The most distinctive feature of this site is a single glutamate on a helix, a negative charge with a greasy isoleucine nearby on one side and an arginine on the other. It belongs to a YCII-related domain-containing protein from Pseudomonadota, and the binder is a nanobody, a single antibody domain that reaches its target mostly through three loops called CDRs. Nobody has measured binding here: every structure and every effect described below was computed by a structure prediction model.

Target sequence: MFVVLLTYTKPMDAVEAVRGIHREFLDRLYQQDILLASGPQIPKTGGVLIARGGRSKDELMDILREDPFYIQDMATYNIIEFDPVKHHAAIKDLL

Starting nanobody: DVQLQASGGGSVQAGGSLRLSCVASQNIESIGLLGWYRQVPGSQRERVALIYNTSTSYAGSVEGRFTISRDNAKNSIYLQMNNLKPEDSAVYYCRANKKGDYWGQGTQVTVSS

Folding the sequences together gives this model.
């Protein structure tokens, strides 16, 4: 599984201007069963994506390079891969 | 590889309108982020308008005056520019991002007062 940490590198007004486009990109990743959850950090210094396993870190980064936030330099991306050795039974088939 | 051909530039008086076109060498349905940028000599290219599927984004200086659109059947994106101002004078470039960054050759827009 992956945790992707986005950190904003632009003021919030610039980020807000492209947020709708970013969310439409994320909708495509949900439709492809790549993402499980996503949302803004609290406080809003960036975002978090939770992605399914089955790809390498490099393959996931190649997908994320098409994110409008990446293309427009709105955020940096930190991909953390982990082995979900313990997990809730309800998400067993989503890992 | 995506090749882009921009056209529709020209000279117009302030308050006038122009429509820019950009034709892609590939089917644009599969292209993620498409957009228009502009550049005046000695400055960096600045973002004007973006389109991703049906969602759009505009620079604040053009919002309400410019409209980006796409026509998948014609492999084209457009920029309708209304109420043009002298500060809109620039070379306009279309951009496509699909596993790479591709630019058109540009089209000159000149707005006289």
């Amino acid at each position: 599984m992956f945790v992707v940490l986005l950190t904003y590198t632009k003021p919030m007004d610039a980020v807000e201007a492209v947020r709708g486009i970013h969310r439409e990109f994320l909708d495509r990743l949900y439709q492809q069963d790549i993402l499980l959850a996503s949302g803004p950090q609290i406080p809003k210094t960036g975002g978090v994506l939770i992605a399914r396993g089955g790809r390498s870190k490099d393959e996931l980064m190649d997908i994320l390079r098409e994110d409008p936030f990446y293309i427009q330099d709105m955020a940096t991306y930190n991909i953390i891969e982990f082995d979900p050795v313990k997990h809730h039974a309800a998400i067993k088939d989503l890992l | 590889d995506v090749q882009l051909q921009a056209s529709g530039g020209g000279s117009v008086q302030a308050g006038g309108s122009l429509r820019l076109s950009c034709v892609a060498s590939q089917n644009i349905e599969s292209i993620g982020l498409l957009g228009w940028y502009r550049q005046v000599p000695g400055s960096q290219r600045e973002r004007v308008a973006l389109i991703y599927n049906t969602s759009t984004s505009y620079a604040g200086s053009v919002e309400g005056r410019f409209t980006i659109s796409r026509d998948n059947a014609k492999n084209s994106i457009y920029l309708q520019m209304n109420n043009l101002k002298p500060e809109d004078s620039a070379v306009y470039y279309c951009r496509a991002n699909k596993k790479g960054d591709y630019w058109g050759q540009g089209t000159q827009v000149t707005v006289s007062s």

Residues are numbered straight along each chain, not by an antibody scheme. The glutamate is the target's E24, with I21 and R28 as its helical neighbors. A second patch is formed by the target's P68, I71 and Q72. In the starting model, the binder's CDR2 covered the first region. Its Y52 lay over I21, E24, F25, R28 and P68 and hydrogen-bonded to R28, while N53 and S55 both hydrogen-bonded to E24. The binder's L33 (CDR1) and N97 (CDR3) packed against I71, L50 (CDR2) sat between I21 and Q72, and two framework residues, Y37 and R47, hydrogen-bonded to Q72.

The first step combined G32Q in CDR1 with L50S in CDR2. G32 had no steady contact with the target, whereas L50 packed against the target's I21 and Q72. G32Q and L50S on the target: probable impairment, and a large one. The model no longer settled on a trustworthy placement for the binder, so there were no new contacts to read. Serine is small and polar, so it probably gave up the greasy surface that leucine offered I21. The starting design remained the best design so far.

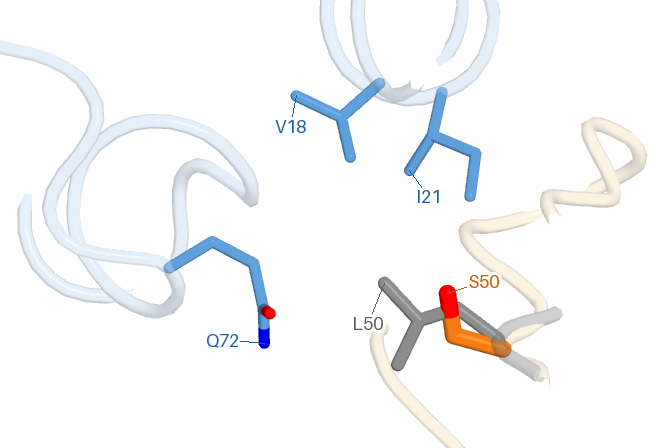
The L50S mutation laid onto the earlier pose, with the old side chain in gray, the new one in orange and the target's V18, I21 and Q72 in blue. Each close-up shows one of several predicted models, with close polar atoms joined by dashes; a bond that most other predictions lack is treated as absent in the text.

The next step turned to CDR3, with R95L and N97D. R95 only grazed the target's I71 and Q72, while N97 packed on I71. After R95L and N97D, the binder was predicted to hold on to the target far more loosely than the best design so far did. Its position on the target could not be modelled with confidence. One plausible cause is the negative charge that N97D placed beside a greasy isoleucine, though R95L may have contributed. Neither mutation was kept.

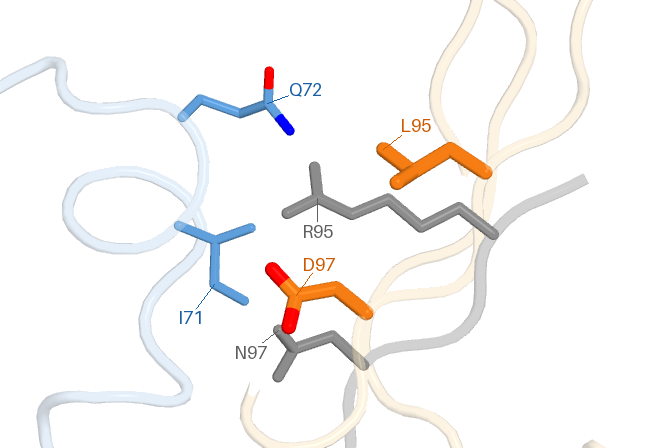
The N97D and R95L mutations beside the target's I71 and Q72.

Three CDR2 mutations followed together: L50P, Y52R and T54Y. L50 covered I21 and Q72, Y52 made the broad contact running from I21 to P68 and the hydrogen bond to R28, and T54 lightly brushed E24. Where L50P, Y52R and T54Y were made, this binder's predicted affinity slipped badly, and no dependable interface was modelled. Y52R put a positive charge near the target's own R28, and like charges repel, which may be part of the reason. The design was left unchanged.

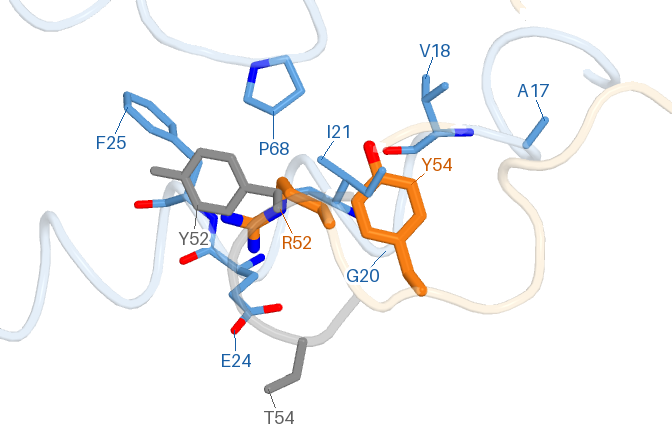
The Y52R and T54Y mutations laid onto the earlier pose, near the target's I21, E24, F25 and P68.

S55K and T56V came next, also in CDR2. S55 packed on I21 and hydrogen-bonded to E24 through both its side chain and its backbone; T56 made only slight contact with I21. S55K and T56V left the predicted hold of the binder on the target, versus the best design so far, much looser, again without a reliable pose. A lysine should suit a glutamate on charge alone, so the likelier problem is size: it is far longer than the serine that had fitted there. Both mutations were dropped.

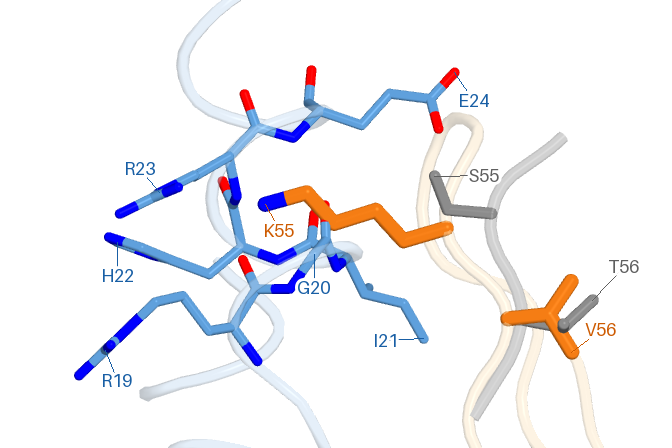
The S55K and T56V mutations laid onto the earlier pose, around the target's G20, I21 and E24.

The following step paired Y52N with S55N. This touched the broad tyrosine contact over I21, E24, F25, R28 and P68, and the serine bonded to E24. Y52N and S55N on the target: probable impairment, again large, with the binding mode lost in the model. Asparagine is polar and much smaller than tyrosine, so the loss of the aromatic ring, with nothing nearby to replace it, is a reasonable suspect. The starting design still stood.

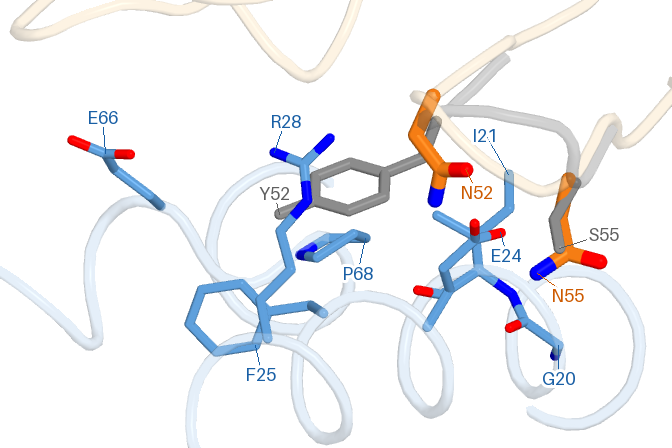
The Y52N and S55N mutations laid onto the earlier pose, near the target's I21, E24, R28 and P68.

Another CDR2 combination was N53G, S55K and S57T. N53 packed on E24 and hydrogen-bonded to it, S55 made its two hydrogen bonds to the same glutamate, and the side chain of S57 hydrogen-bonded to the backbone of the target's A17. After N53G, S55K and S57T, the binder was predicted to hold on to the target far more loosely than the best design so far did, and no contacts could be assigned with confidence. The bulk of lysine at position 55 may again have been at fault, but three mutations moved at once and the blame cannot be divided. None was carried forward.

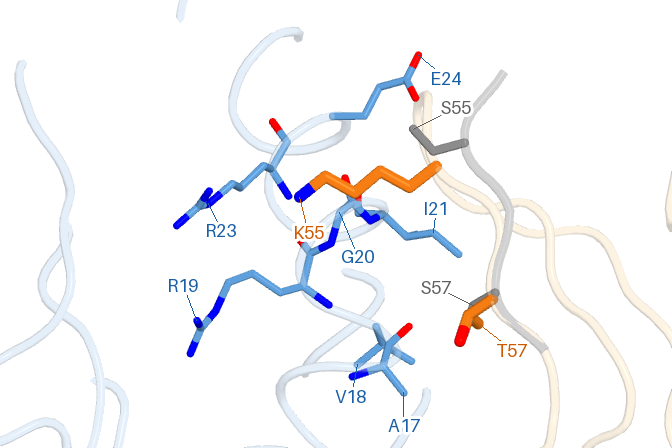
The S55K and S57T mutations laid onto the earlier pose, near the target's A17, I21 and E24.

The next step spanned two loops: G32I and L33F in CDR1, and N53M in CDR2. G32 had no steady contact, L33 packed on I71, and N53 bonded to E24. Where G32I, L33F and N53M were made, this binder's predicted affinity slipped by a wide margin, and the modelled pose could not be trusted. Methionine is greasy where asparagine is polar, so it was probably a poorer partner for the charged E24. The best design so far did not change.

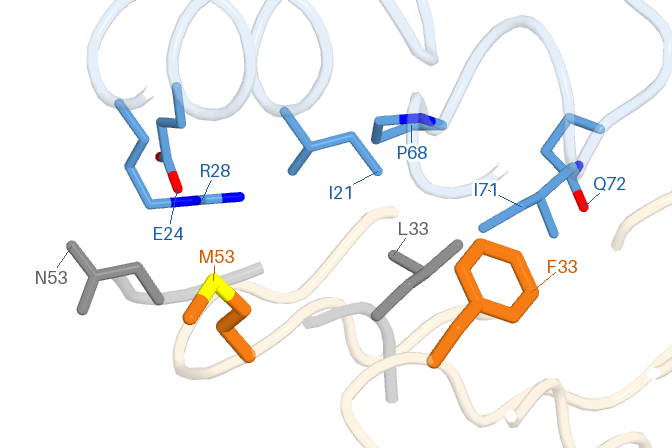
The L33F and N53M mutations near the target's E24, R28, P68 and I71.

Y52L and R95L were then made together. Y52 was the broad CDR2 contact with its hydrogen bond to R28, and R95 only skimmed I71 and Q72. Y52L and R95L left the predicted hold of the binder on the target, versus the best design so far, looser, this time by a plain rather than a large amount. The binder stayed in place, and L52 still packed on I21, E24, F25, R28 and P68. Missing were the hydrogen bond to R28, the light touch from position 95 and the backbone hydrogen bond from S55 to E24. Leucine has neither a ring nor a hydroxyl, which probably made it a weaker stand-in for tyrosine. Both mutations were discarded.

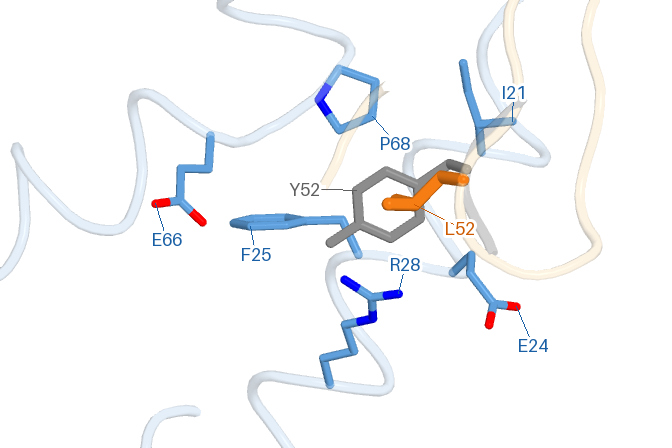
The Y52L mutation near the target's I21, E24, F25, R28 and P68.

T54K and S55A changed two neighbors in CDR2. T54 had only slight contact with E24, while S55 packed on I21 and made two hydrogen bonds to E24. T54K and S55A on the target: probable improvement, of plain size. K54 now packed on E24, and A55 packed on both I21 and E24, without the serine's hydrogen bonds. A positive charge beside the glutamate probably more than repaid those bonds, although the two mutations were not separated. This became the best design so far.

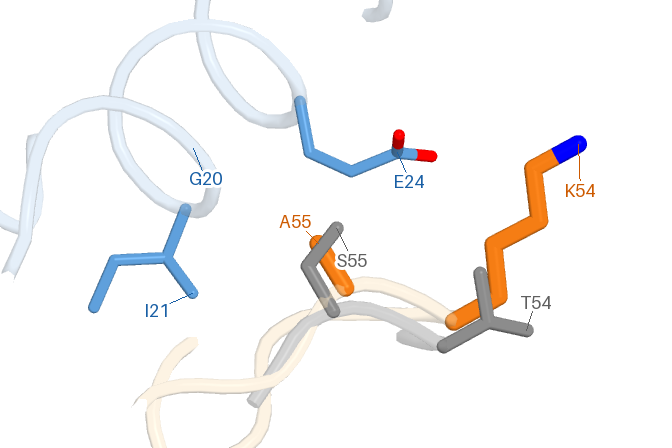
The S55A and T54K mutations near the target's G20, I21 and E24.

With that background, L33F and L50D were made. L33 now packed on P68, I71 and Q72, and L50 on I21 and Q72. After L33F and L50D, the binder was predicted to hold on to the target more loosely than the best design so far did, by a plain margin. F33 kept all of leucine's contacts. D50 stayed against I21 and gained a hydrogen bond to Q72, and R95 gained one to the backbone of I71, but R47 lost its own bond to Q72. A negative charge pressed against isoleucine is the likeliest cost. The design carrying K54 and A55 was retained.

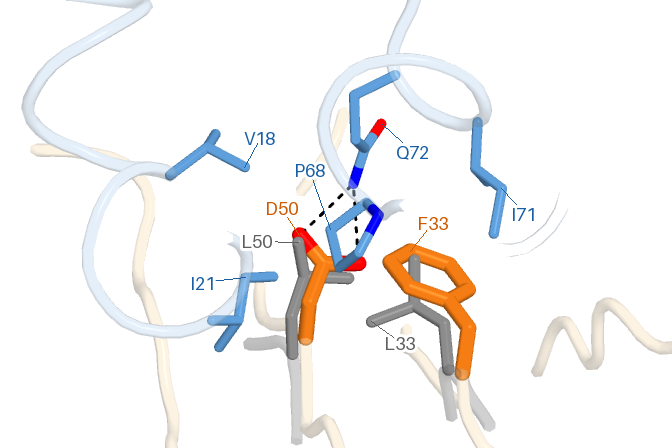
The L33F and L50D mutations near the target's I21, P68, I71 and Q72.

S30N, K54T and A55S came next, the last two restoring the original residues at those positions. S30, in CDR1, had no steady contact; K54 packed on E24, and A55 on I21 and E24. Where S30N, K54T and A55S were made, this binder's predicted affinity slipped, by a plain amount. N30 still touched nothing steadily, yet T54 gained a hydrogen bond to E24 and S55 gained two. More hydrogen bonds did not mean a better prediction here, and the loss of lysine's positive charge beside E24 may explain why. The three mutations were set aside.

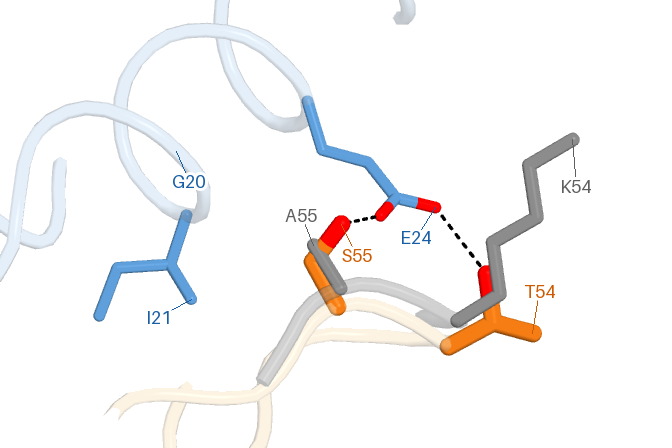
The A55S and K54T mutations near the target's G20, I21 and E24.

Four mutations followed across all three loops: L33V, L50H, A55Y and N97I. L33 covered P68, I71 and Q72; L50 covered I21 and Q72; A55 sat on I21 and E24; N97 packed on I71. L33V, L50H, A55Y and N97I left the predicted hold of the binder on the target, versus the best design so far, much looser, with no convincing placement. Tyrosine is far bulkier than the alanine it replaced, a likely contributor among several. Nothing was carried forward.

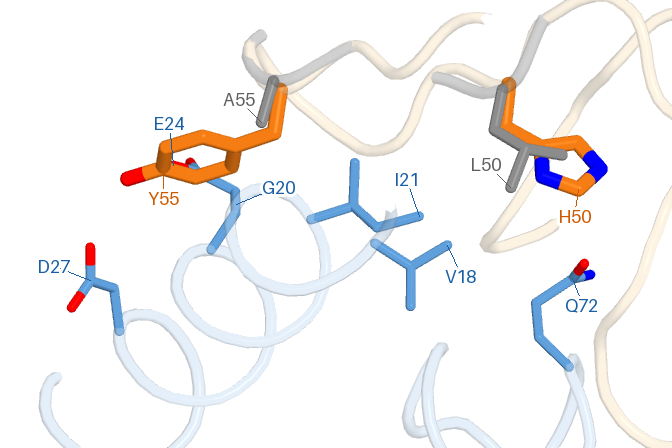
The A55Y and L50H mutations laid onto the earlier pose, near the target's I21, E24 and Q72.

The next step joined Y52E with K99G. Y52 still spread over I21, E24, F25, R28 and P68, though without its earlier hydrogen bond to R28, and K99 in CDR3 just reached the target's E66. Y52E and K99G on the target: probable impairment, and a severe one, with the docked arrangement no longer predicted reliably. Y52E set one negative charge near another, E24, so repulsion is a fair guess. The best design so far was unchanged.

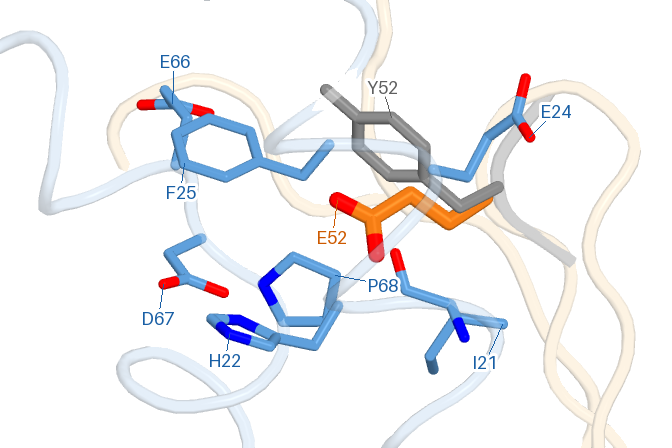
The Y52E mutation laid onto the earlier pose, near the target's E24, F25, E66 and P68.

Four mutations were then combined: Y52F, N53G, S57A and K99G. They affected the broad tyrosine contact, N53's hydrogen bond to E24, S57's hydrogen bond to the backbone of A17 along with its packing on I21, and K99's faint touch on E66. After Y52F, N53G, S57A and K99G, the binder was predicted to hold on to the target more tightly than the best design so far did, by a plain margin. F52 kept every packing contact of the tyrosine, G53 only grazed E24 and R28, A57 moved its packing to V18, and the backbone of G99 formed a hydrogen bond to E66. Removing a bulky lysine may have let the CDR3 backbone come close, but the gain belongs to the group. All four mutations were carried forward.

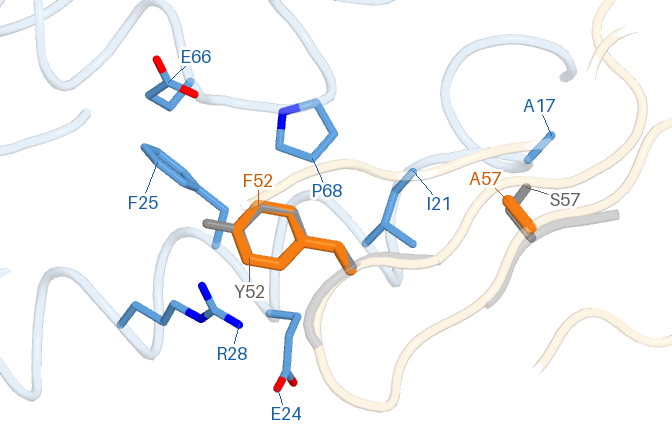
The Y52F and S57A mutations near the target's A17, I21, E24, R28 and P68.

S30N and R95K made up the following step. S30 had no steady contact, and R95 slightly touched I71 and Q72. Where S30N and R95K were made, this binder's predicted affinity climbed by a plain amount. N30 still had no steady contact, and K95 kept only a light touch on Q72. These contacts do not explain the gain. Both mutations entered the best design so far.

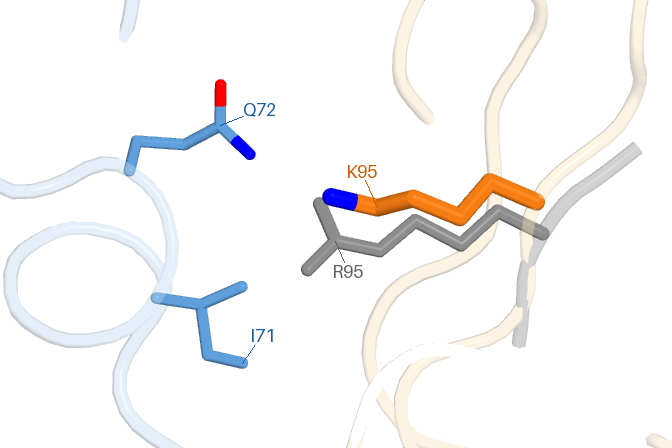
The R95K mutation beside the target's I71 and Q72.

Next came L33R, L50I and A55G. L33 packed on P68, I71 and Q72, L50 on I21 and Q72, and A55 on I21 and E24. L33R, L50I and A55G left the predicted hold of the binder on the target, versus the best design so far, far looser, and the model lost its confident pose. L33R brought a positive charge into a largely greasy contact, a probable source of trouble, though the other two mutations may have added to it. All three were rejected.

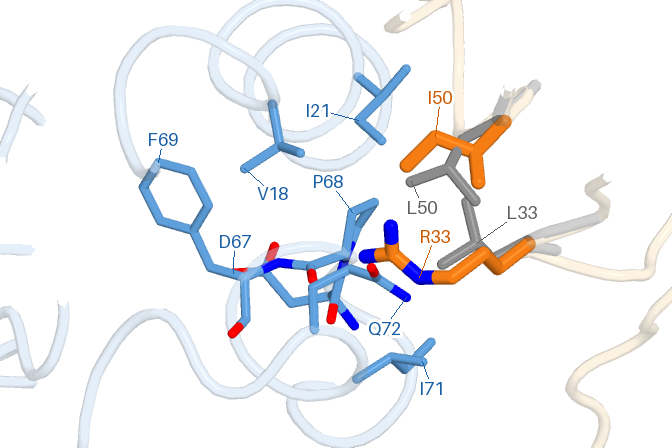
The L33R and L50I mutations laid onto the earlier pose, near the target's I21, P68, I71 and Q72.

F52G, G53Y and D101S were then made together, the first two in effect moving an aromatic ring one place along CDR2. F52 spread over I21, E24, F25, R28 and P68, G53 barely reached E24 and R28, and D101 in CDR3 had no steady contact. F52G, G53Y and D101S on the target: probable improvement, of plain size. Y53 packed on E24 and R28, and its backbone hydrogen-bonded to E24. The backbone of K54 bonded to E24 too, N30 gained a hydrogen bond to R28, and A55 reached G20. In exchange, G52 kept only faint contacts, and L50 and A57 no longer packed on I21. A small residue at 52 probably gave the ring at 53 room to settle. This was the new best design so far.

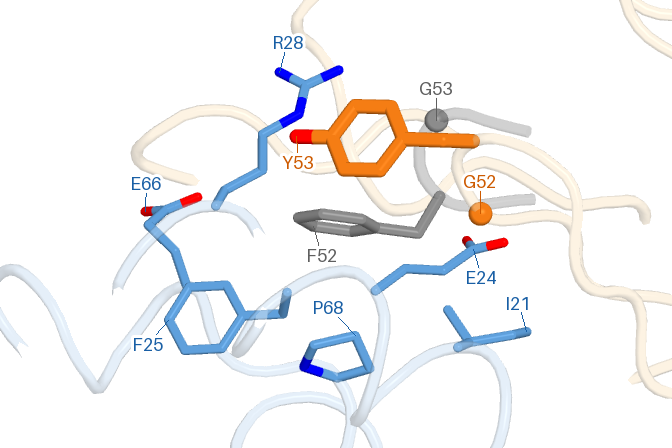
The F52G and G53Y mutations near the target's I21, E24, F25, R28 and P68.

N30D, A55I and T56Y followed. N30 hydrogen-bonded to R28, A55 packed on G20, I21 and E24 and bonded to E24 through its backbone, and T56 lightly touched A17 and I21. After N30D, A55I and T56Y, the binder was predicted to hold on to the target far more loosely than the best design so far did, with no firm pose. An aspartate should suit R28 on charge, so the added bulk at 55 and 56 is the more likely problem. None of the three was kept.

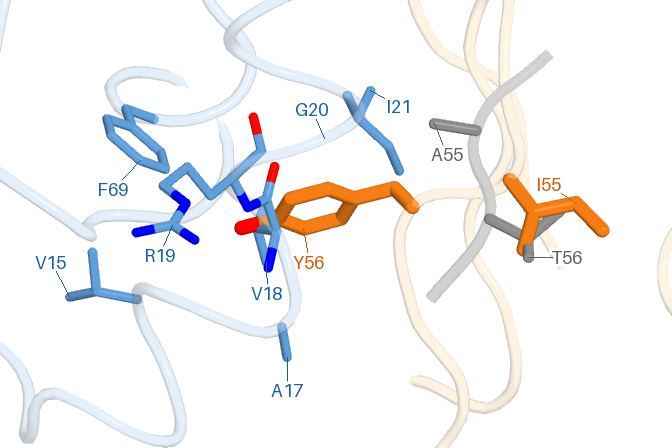
The T56Y and A55I mutations laid onto the earlier pose, near the target's A17, V18, G20 and I21.

I51Y and G52F were made side by side in CDR2, where I51 touched I21 slightly and G52 made faint contact with I21 and E24. Where I51Y and G52F were made, this binder's predicted affinity slipped sharply, and its placement became unreliable. Phenylalanine at 52 had been accepted when 53 was glycine; here it sat next to Y53, and I51Y added another ring, so crowding is a sensible inference. Both mutations were dropped.

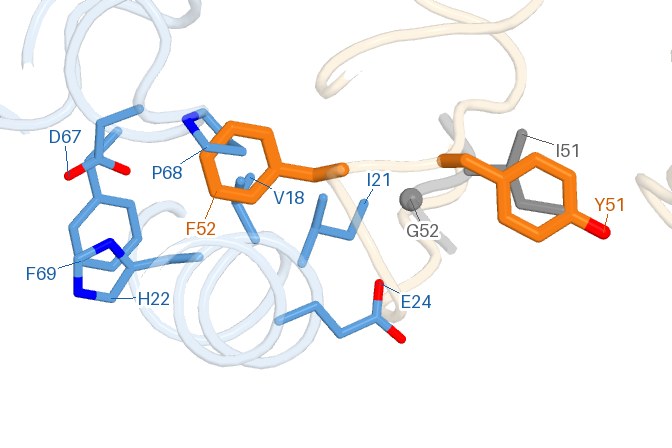
The G52F and I51Y mutations laid onto the earlier pose, near the target's V18, I21, E24 and P68.

That left the design from the F52G, G53Y and D101S step as the overall best, predicted to be far better than the start.

Final nanobody: DVQLQASGGGSVQAGGSLRLSCVASQNIENIGLLGWYRQVPGSQRERVALIGYKATAYAGSVEGRFTISRDNAKNSIYLQMNNLKPEDSAVYYCKANKGGSYWGQGTQVTVSS

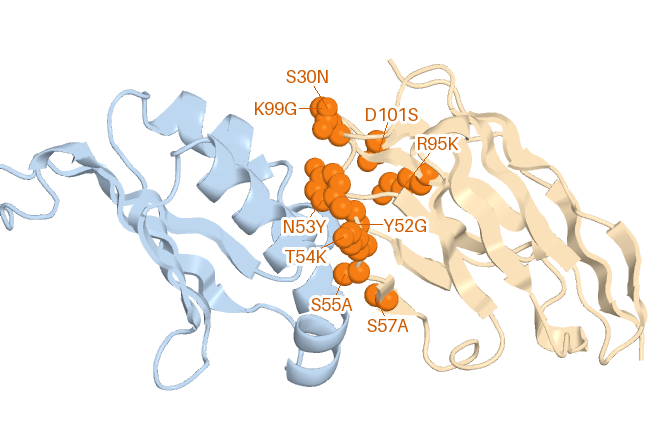
The whole final complex, with the target in pale blue, the binder in pale orange and the side chains that differ from the start as orange spheres.

What do the predictions favor against this target? Above all, a close fit around E24. At binder position 55 that meant something small: alanine was carried forward, while lysine, asparagine, tyrosine, isoleucine and even glycine appeared only in steps that lost. Lysine at 54 was favored beside the glutamate, and restoring threonine there, along with two other mutations, was predicted to hurt.

The same loop wants one well-placed aromatic residue. Tyrosine or phenylalanine worked at 52 until tyrosine at 53, with glycine at 52, did better. Arginine, glutamate and asparagine at 52 lost, and so did a ring at 52 beside Y53, though always in company with other mutations.

Around I21, P68, I71 and Q72, the predictions favor leaving the leucines at 33 and 50 alone. Every replacement tried, greasy ones included, belonged to a losing step. Asparagine at 97 is also best kept, as are the framework residues Y37 and R47, which hydrogen-bonded to Q72 and were never varied. Near E66, glycine at 99 offers a backbone hydrogen bond, although it also appeared in one losing step, alongside Y52E.

Asparagine at 30 can reach R28 in the final model, but it too was part of both a losing and a winning step. Lysine at 95 and serine at 101 came with gains that their own contacts do not explain.

The main things to avoid are bulk at 55, a negative charge near E24 or I21, and counting hydrogen bonds as if each were a gain. Since every step combined mutations, these lessons describe positions better than they price any single change, and only an experiment could show whether the final design binds.